The target is the C-terminal domain of glutathione S-transferase Y-2 from Pichia kudriavzevii.

Target sequence: TTEERATNTRWLSFFNSDFVQAAGGYFMGPNDEIKQQSLQTMLSLLEYIDKHLSQSKYFTNNTILTADIFAFQIFAMAKQFGVDFTHYPNVERFTGEVSQHPIIKNM

Starting nanobody, numbered sequentially along the chain: EVQLVESGGGLVQPGRSLTLSCAASGSTVTFSYEGWYRQAPGKQRELVAAINSGGPDYADSVKGRFTISRDNAKNSIYLQMNSLRPEDTALYYCARLAKGGIFRLYWGQGTQVTVSS

Predicted starting complex, target first:
Amino acid sequence: TTEERATNTRWLSFFNSDFVQAAGGYFMGPNDEIKQQSLQTMLSLLEYIDKHLSQSKYFTNNTILTADIFAFQIFAMAKQFGVDFTHYPNVERFTGEVSQHPIIKNM
Amino acid sequence: EVQLVESGGGLVQPGRSLTLSCAASGSTVTFSYEGWYRQAPGKQRELVAAINSGGPDYADSVKGRFTISRDNAKNSIYLQMNSLRPEDTALYYCARLAKGGIFRLYWGQGTQVTVSS
């Protein structure tokens, strides 16, 4: 629907701006100071995101759309790089559910 | 699929300059964080320079000597290496973080830079 598309676009924009900037700084930062600042920013964003996911199954509601697929990829890479998700149970639930989606499994 | 191709390495004398380039081929992909890493024999890979929308950042060991830049029209990044020293000898890799629809870190195959008298 038009509302679902607008919501998807808003979340996709958020992930591609704020979250990607923090994640990139953590993964690729040139020194420990930048990496730690980026990590703190990412953790703050994860807290915000976890609260949203406590009230919604996915970012766009109950249907997995492109924003959800993109967010999954960021969260999965962050886990690979050692970010602790134990304080964000709704993000962990989200990640687990989206990982079973055919698009992700065929990646 | 996206492929990263580095070029510009070689053997040079101390104090000389080299320019490395990294071109992306394949599908149309937007990059968010892009950088150059190097690995000397027996050492771990280290970040040398990175660039994003906020501008460039450098490892302390190369500040003032190396400059990273990006050419969006050619979908390429460059590393201008001036005042090269023997300790800059390493295999240099480009790494570029895709965004938009795919979030993935791509690596080139590497180009050798050797600084020796």
């Amino acid at each position: 629907t038009t509302e679902e598309r607008a919501t998807n676009t808003r979340w996709l924009s958020f992930f591609n701006s704020d979250f990607v900037q923090a994640a990139g700084g953590y993964f690729m930062g040139p020194n420990d100071e930048i990496k730690q600042q980026s990590l703190q920013t990412m953790l703050s964003l994860l807290e915000y995101i976890d609260k949203h996911l406590s009230q919604s199954k996915y970012f766009t509601n109950n249907t997995i759309l492109t924003a959800d697929i993109f967010a999954f990829q960021i969260f999965a890479m962050a886990k690979q790089f050692g970010v602790d998700f134990t304080h964000y149970p709704n993000v962990e639930r989200f990640t687990g559910e989206v990982s079973q989606h055919p698009i992700i499994k065929n990646m | 699929e996206v492929q990263l191709v580095e070029s510009g390495g070689g053997l040079v004398q101390p104090g000389r300059s080299l320019t490395l380039s990294c071109a992306a081929s394949g599908s149309t992909v937007t990059f968010s964080y892009e950088g150059w890493y190097r690995q000397a024999p027996g050492k771990q890979r280290e970040l040398v320079a990175a660039i994003n929308s906020g501008g460039p950042d450098y490892a302390d060991s190369v500040k003032g000597r190396f400059t990273i830049s990006r050419d969006n029209a050619k979908n390429s990044i460059y590393l201008q290496m001036n005042s090269l020293r023997p300790e800059d000898t390493a295999l240099y890799y480009c790494a570029r973080l895709a965004k938009g629809g795919i979030f993935r870190l791509y690596w080139g195959q590497g180009t050798q830079v050797t600084v020796s008298s």

Nothing here is measured: all structures and outcomes are computed predictions.

Round 1, p.Phe103Ile: predicted binding deteriorates sharply versus the starting design, which remains the incumbent, or best design so far. Phe103, in the binder's CDR3, lies against target Val20, Phe27, Phe70, Gln73, Ile74 and Met77, and its backbone hydrogen-bonds to Gln73. The variant has no reliable bound arrangement. Isoleucine is also hydrophobic, so this largely nonpolar patch probably needs the size and shape of the ring.

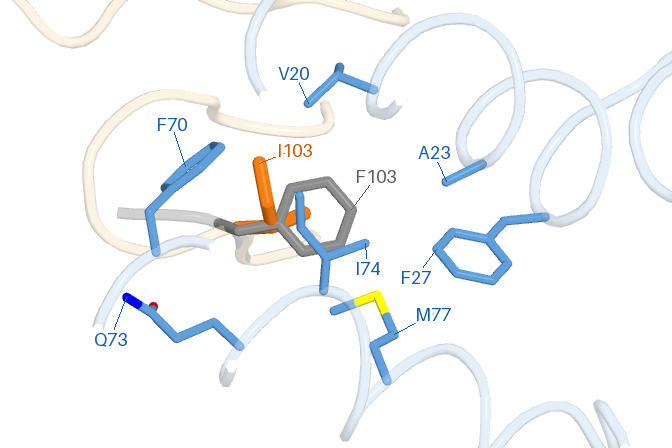
p.Phe103Ile overlaid on the earlier pose, with the old side chain gray, the new one orange and target residues, including Phe27, Phe70 and Met77, blue. Each close-up shows one of several predicted models, with close polar atoms joined by dashes; the text counts only contacts that most of the models share.

In round 2, the binder is changed by p.Asp57Ser, with essentially no net effect on predicted binding. In CDR2, Asp57 touches target Pro30 and Ile34. Serine keeps only the Pro30 contact, while binder Leu47 gains one with target Met28. The negative charge seems dispensable, but the incumbent stays.

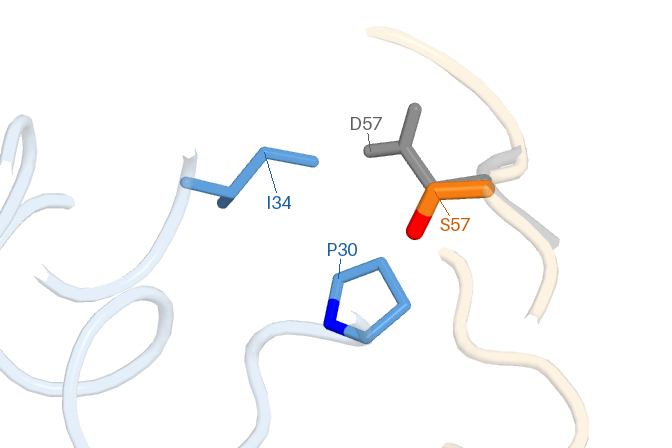
p.Asp57Ser beside target Pro30 and Ile34.

In round 3, p.Ala50Lys appears to impair modelled binding severely. Ala50 of CDR2 only grazes target Met28, and the lysine variant cannot be placed with confidence. There may be too little room here for a long, charged side chain.

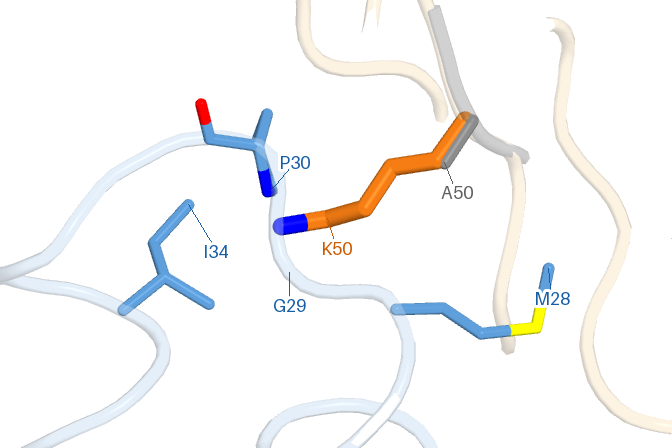
p.Ala50Lys overlaid on the earlier pose, near target Met28, Gly29 and Pro30.

With p.Tyr33Trp in place in round 4, the binder is predicted to outperform the incumbent by far. Tyr33 of CDR1 rests on target Gly24, Gly25 and Met28. Tryptophan keeps these contacts, reaches target Gln21 and hydrogen-bonds to its backbone, while binder Leu47 picks up target Met28. Glycines leave a helix face open, which plausibly suits a broad indole ring with an NH to donate. The substitution is carried forward.

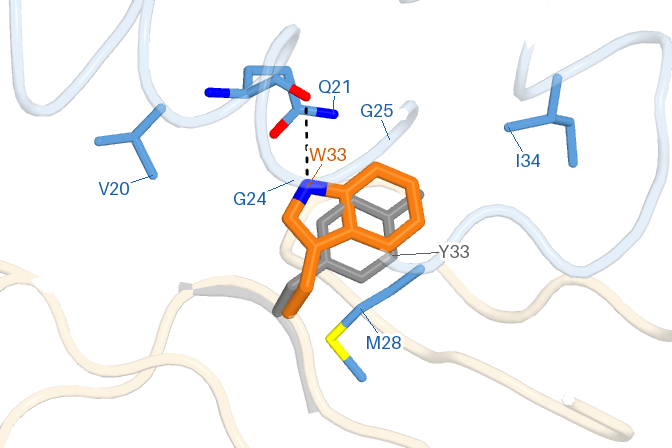
p.Tyr33Trp beside target Gln21, Gly24, Gly25 and Met28.

Round 5, p.Ala50Gly/p.Lys99Thr: predicted binding deteriorates greatly. In the incumbent, Ala50 brushes target Met28 and Pro30, and Lys99 of CDR3 leans on target Val20. The variant yields no dependable complex. Glycine removes a methyl group and threonine shortens the reach of position 99, but their effects cannot be separated.

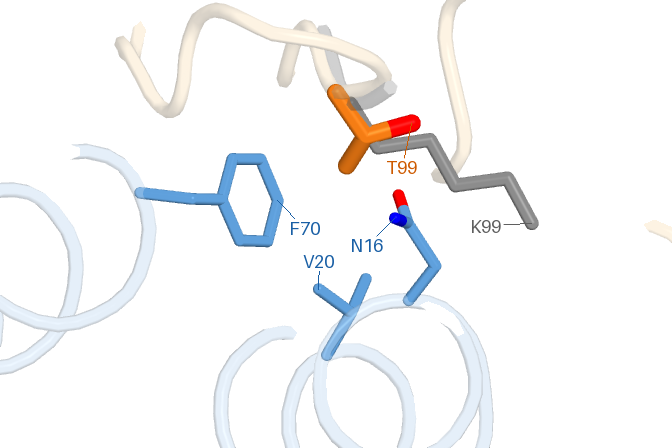
p.Lys99Thr near target Asn16, Val20 and Phe70.

Round 6 changes the binder by p.Glu34Ser/p.Gly101Tyr, and predicted binding is enhanced. Binder position 34, in CDR1, makes only glancing contact with target Met28 before and after. In CDR3, Tyr101 preserves glycine's backbone hydrogen bond to target Gln73 and adds packing against target Leu12. That added nonpolar contact could explain the gain, though removing the glutamate may also matter. Both substitutions are kept.

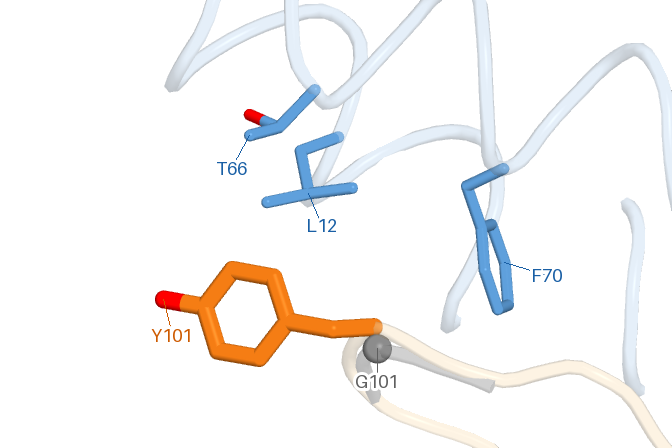
p.Gly101Tyr near target Leu12, Thr66 and Phe70.

In round 7, p.Leu105Val appears to impair computed binding. Leu105 of CDR3 sits against target Met28, whereas valine meets target Met77 instead. A backbone hydrogen bond between binder Tyr58 and target Asn31 also disappears. Leucine's extra length seems useful for reaching Met28, and it is retained.

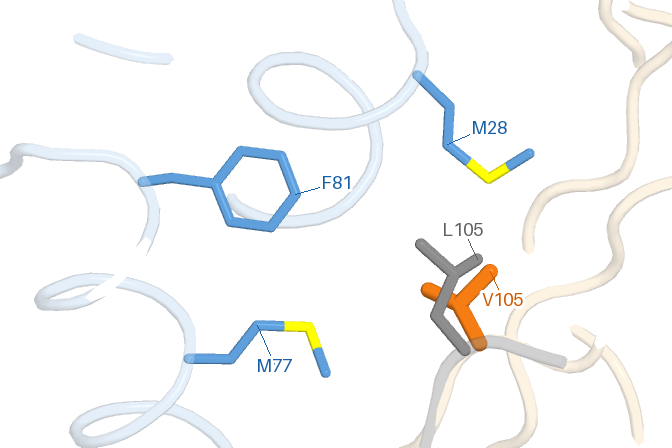
p.Leu105Val near target Met28, Met77 and Phe81.

With p.Tyr101Asp in place in round 8, the binder is expected to underperform the incumbent badly. Its Tyr101 provides packing on target Leu12 and a backbone bond to target Gln73, and with aspartate no convincing pose emerges. Replacing a ring with a short, charged group beside leucine probably sacrifices hydrophobic contact and adds a cost for shedding water.

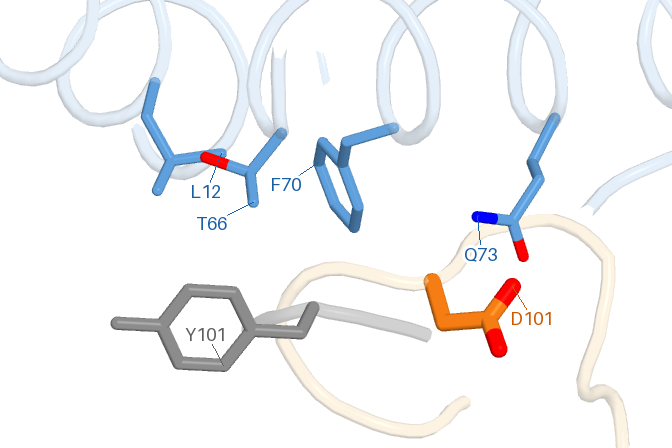
p.Tyr101Asp overlaid on the earlier pose, near target Leu12, Thr66 and Gln73.

Round 9, p.Asp57Asn/p.Lys99Thr: predicted binding falls far below that of the incumbent. Binder Asn57 preserves the contacts with target Pro30 and Ile34. Binder Thr99 still touches target Val20 but lacks the hydrogen bond that this incumbent's lysine makes to the backbone of target Asn16. Suspicion falls on the shorter threonine, although it is not tested alone.

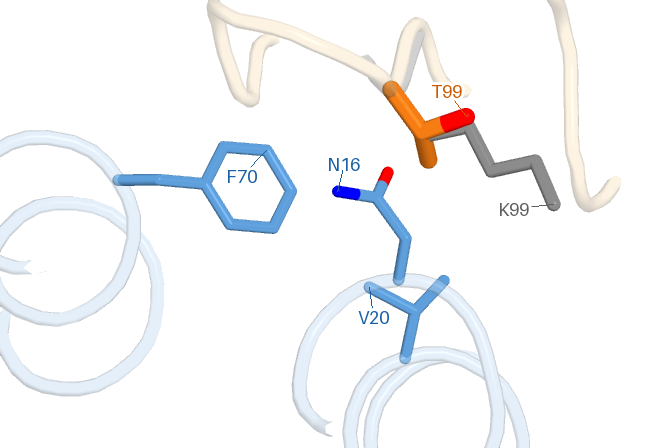
p.Lys99Thr with target Asn16, Val20 and Phe70.

In round 10, the binder is changed by p.Trp33Pro, and a large predicted impairment follows. Binder Trp33 covers target Gly24, Gly25 and Met28 and bonds to the Gln21 backbone. Proline offers neither a broad face nor a hydrogen-bond donor, which may be why the variant's placement is uncertain.

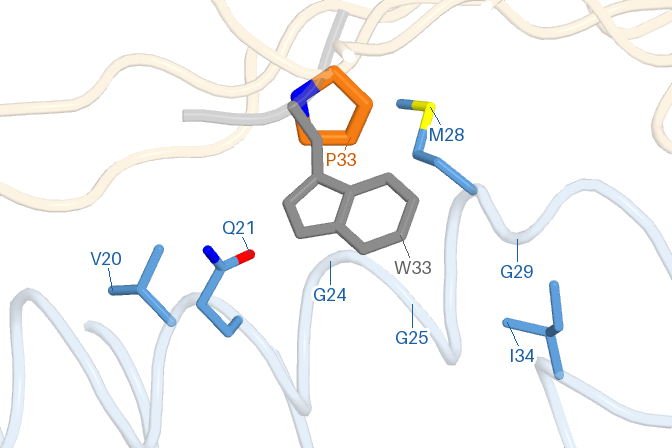
p.Trp33Pro beside target Gln21, Gly24, Gly25 and Met28.

In round 11, p.Ser34Val/p.Asp57Arg appears to weaken modelled binding greatly. Binder position 34 still skims target Met28, and binder position 57 still meets target Pro30 and Ile34, so the local contacts do not explain the result. Elsewhere, binder Lys99 loses its bond to the target's Asn16 backbone, perhaps through a shift caused by either substitution.

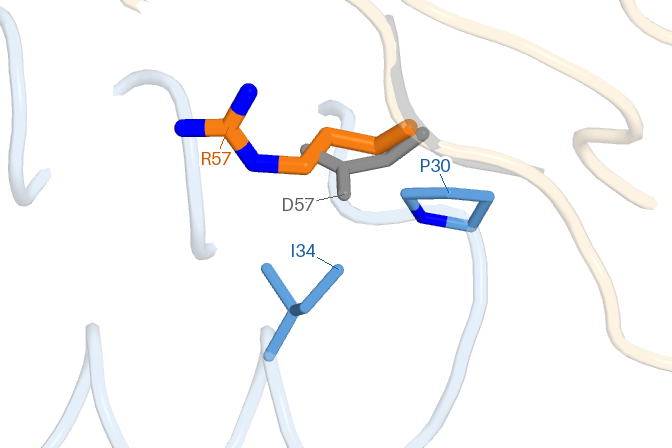
p.Asp57Arg beside target Pro30 and Ile34.

With p.Lys99Tyr in place in round 12, the binder is predicted to underperform the incumbent. Tyrosine keeps the contact with target Val20 and lies against target Asn16, but lysine's hydrogen bond to that residue's backbone is gone. So is the bond between binder Tyr58 and target Asn31. Added packing apparently fails to repay these polar losses.

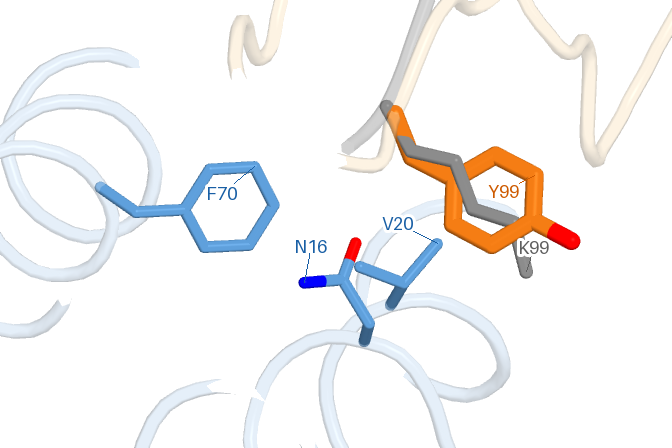
p.Lys99Tyr near target Asn16, Val20 and Phe70.

Round 13, p.Phe103Pro: computed binding deteriorates steeply, and no trustworthy complex is found. Like isoleucine, proline probably cannot fill the ring's place among target Phe27, Phe70, Ile74 and Met77. It may also distort the binder backbone that bonds to target Gln73.

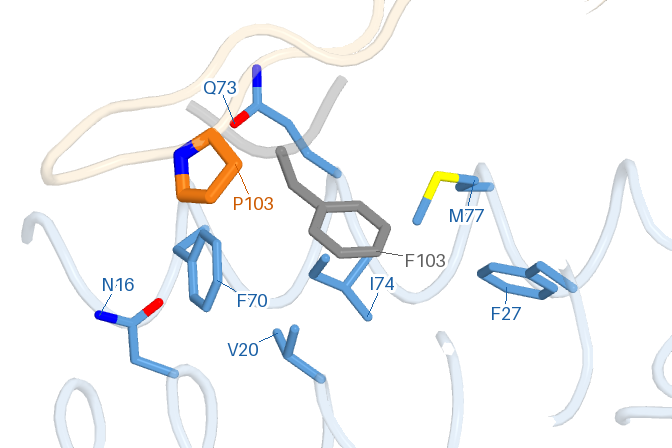
p.Phe103Pro among target Phe27, Phe70, Gln73, Ile74 and Met77.

Round 14 changes the binder by p.Asn52Ser, and the predicted result is stronger binding. Asn52 of CDR2 scarcely reaches target Gln21, whereas serine hydrogen-bonds to it. Binder Ser53 gains a hydrogen bond to the same glutamine, binder Trp33 now packs against it, and binder Lys99 adds packing on target Asn16. The smaller side chain may let the surfaces settle closer together. This variant becomes the incumbent.

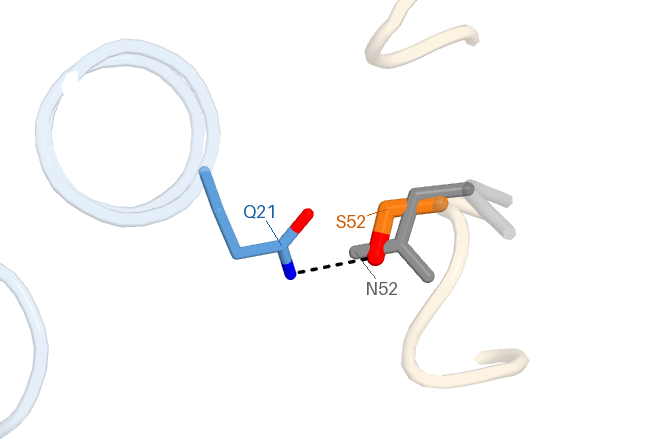
p.Asn52Ser beside target Gln21.

In round 15, p.Trp33Gln/p.Leu97Asp appears to impair predicted binding heavily. The incumbent's Trp33 spans target Gln21, Gly24, Gly25 and Met28, while its Leu97, in CDR3, touches target Met28 and Met77. The variant cannot be positioned reliably. Both substitutions put polar groups where hydrophobic ones meet methionine, so either or both could be responsible.

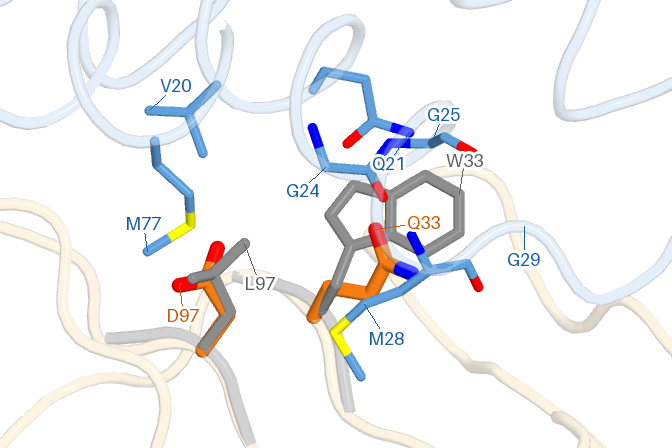
p.Trp33Gln/p.Leu97Asp overlaid on the earlier pose, near target Gln21, Gly24, Met28 and Met77.

With p.Ala50Trp/p.Gly100Phe in place in round 16, the binder is expected to fall far short of the incumbent. Before the change, binder Ala50 sits against target Pro30, and Gly100 of CDR3 bonds through its backbone to target Asn16. Afterward, the bound arrangement is unclear. Large rings may crowd either site, and CDR3 may need glycine's flexibility, but neither effect is isolated.

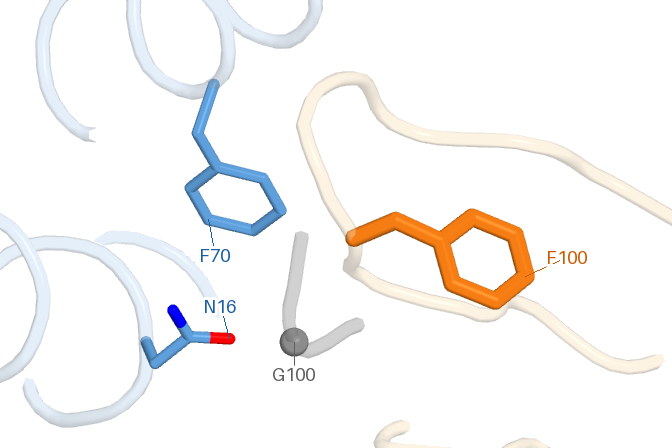
p.Gly100Phe overlaid on the earlier pose, near target Asn16 and Phe70.

The best design overall comes from round 14 and carries p.Tyr33Trp/p.Glu34Ser/p.Asn52Ser/p.Gly101Tyr. It is predicted to bind far better than the start, with a confidently modelled interface.

Final sequence: EVQLVESGGGLVQPGRSLTLSCAASGSTVTFSWSGWYRQAPGKQRELVAAISSGGPDYADSVKGRFTISRDNAKNSIYLQMNSLRPEDTALYYCARLAKGYIFRLYWGQGTQVTVSS

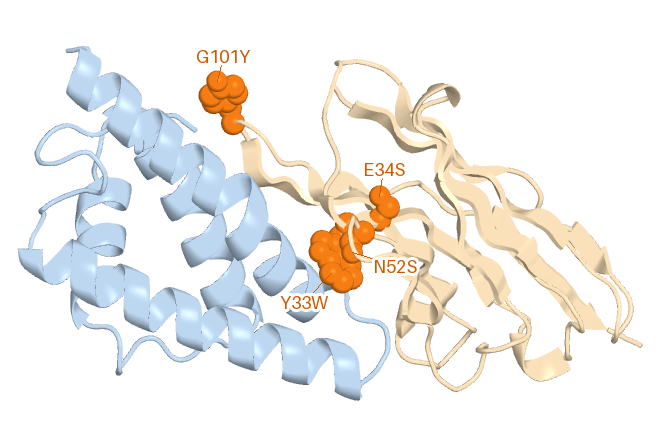
The final complex, with the target pale blue, the binder pale orange and side chains that differ from the start as orange spheres.

The predictions favor a binder with aromatic anchors on the target's helices: Trp33 over target Gly24, Gly25 and Met28, and Phe103 in the patch around target Phe27, Phe70 and Met77. Binder Tyr101, favored together with Ser34, extends the interface to target Leu12 and Thr66. Binder Leu47, Leu97 and Leu105 give target Met28 nonpolar surroundings.

Around this core, the predictions favor polar side chains of suitable length: serines at binder positions 52 and 53 for target Gln21, and lysine at 99 for the backbone of target Asn16. Binder position 57 accepts aspartate or serine. They argue against replacing the binder's rings at 33, 101 and 103 with smaller or charged residues, shortening its Leu105, or putting lysine at 50. On the less direct evidence of paired substitutions, they also favor keeping binder Ala50 and Gly100 small and Leu97 hydrophobic.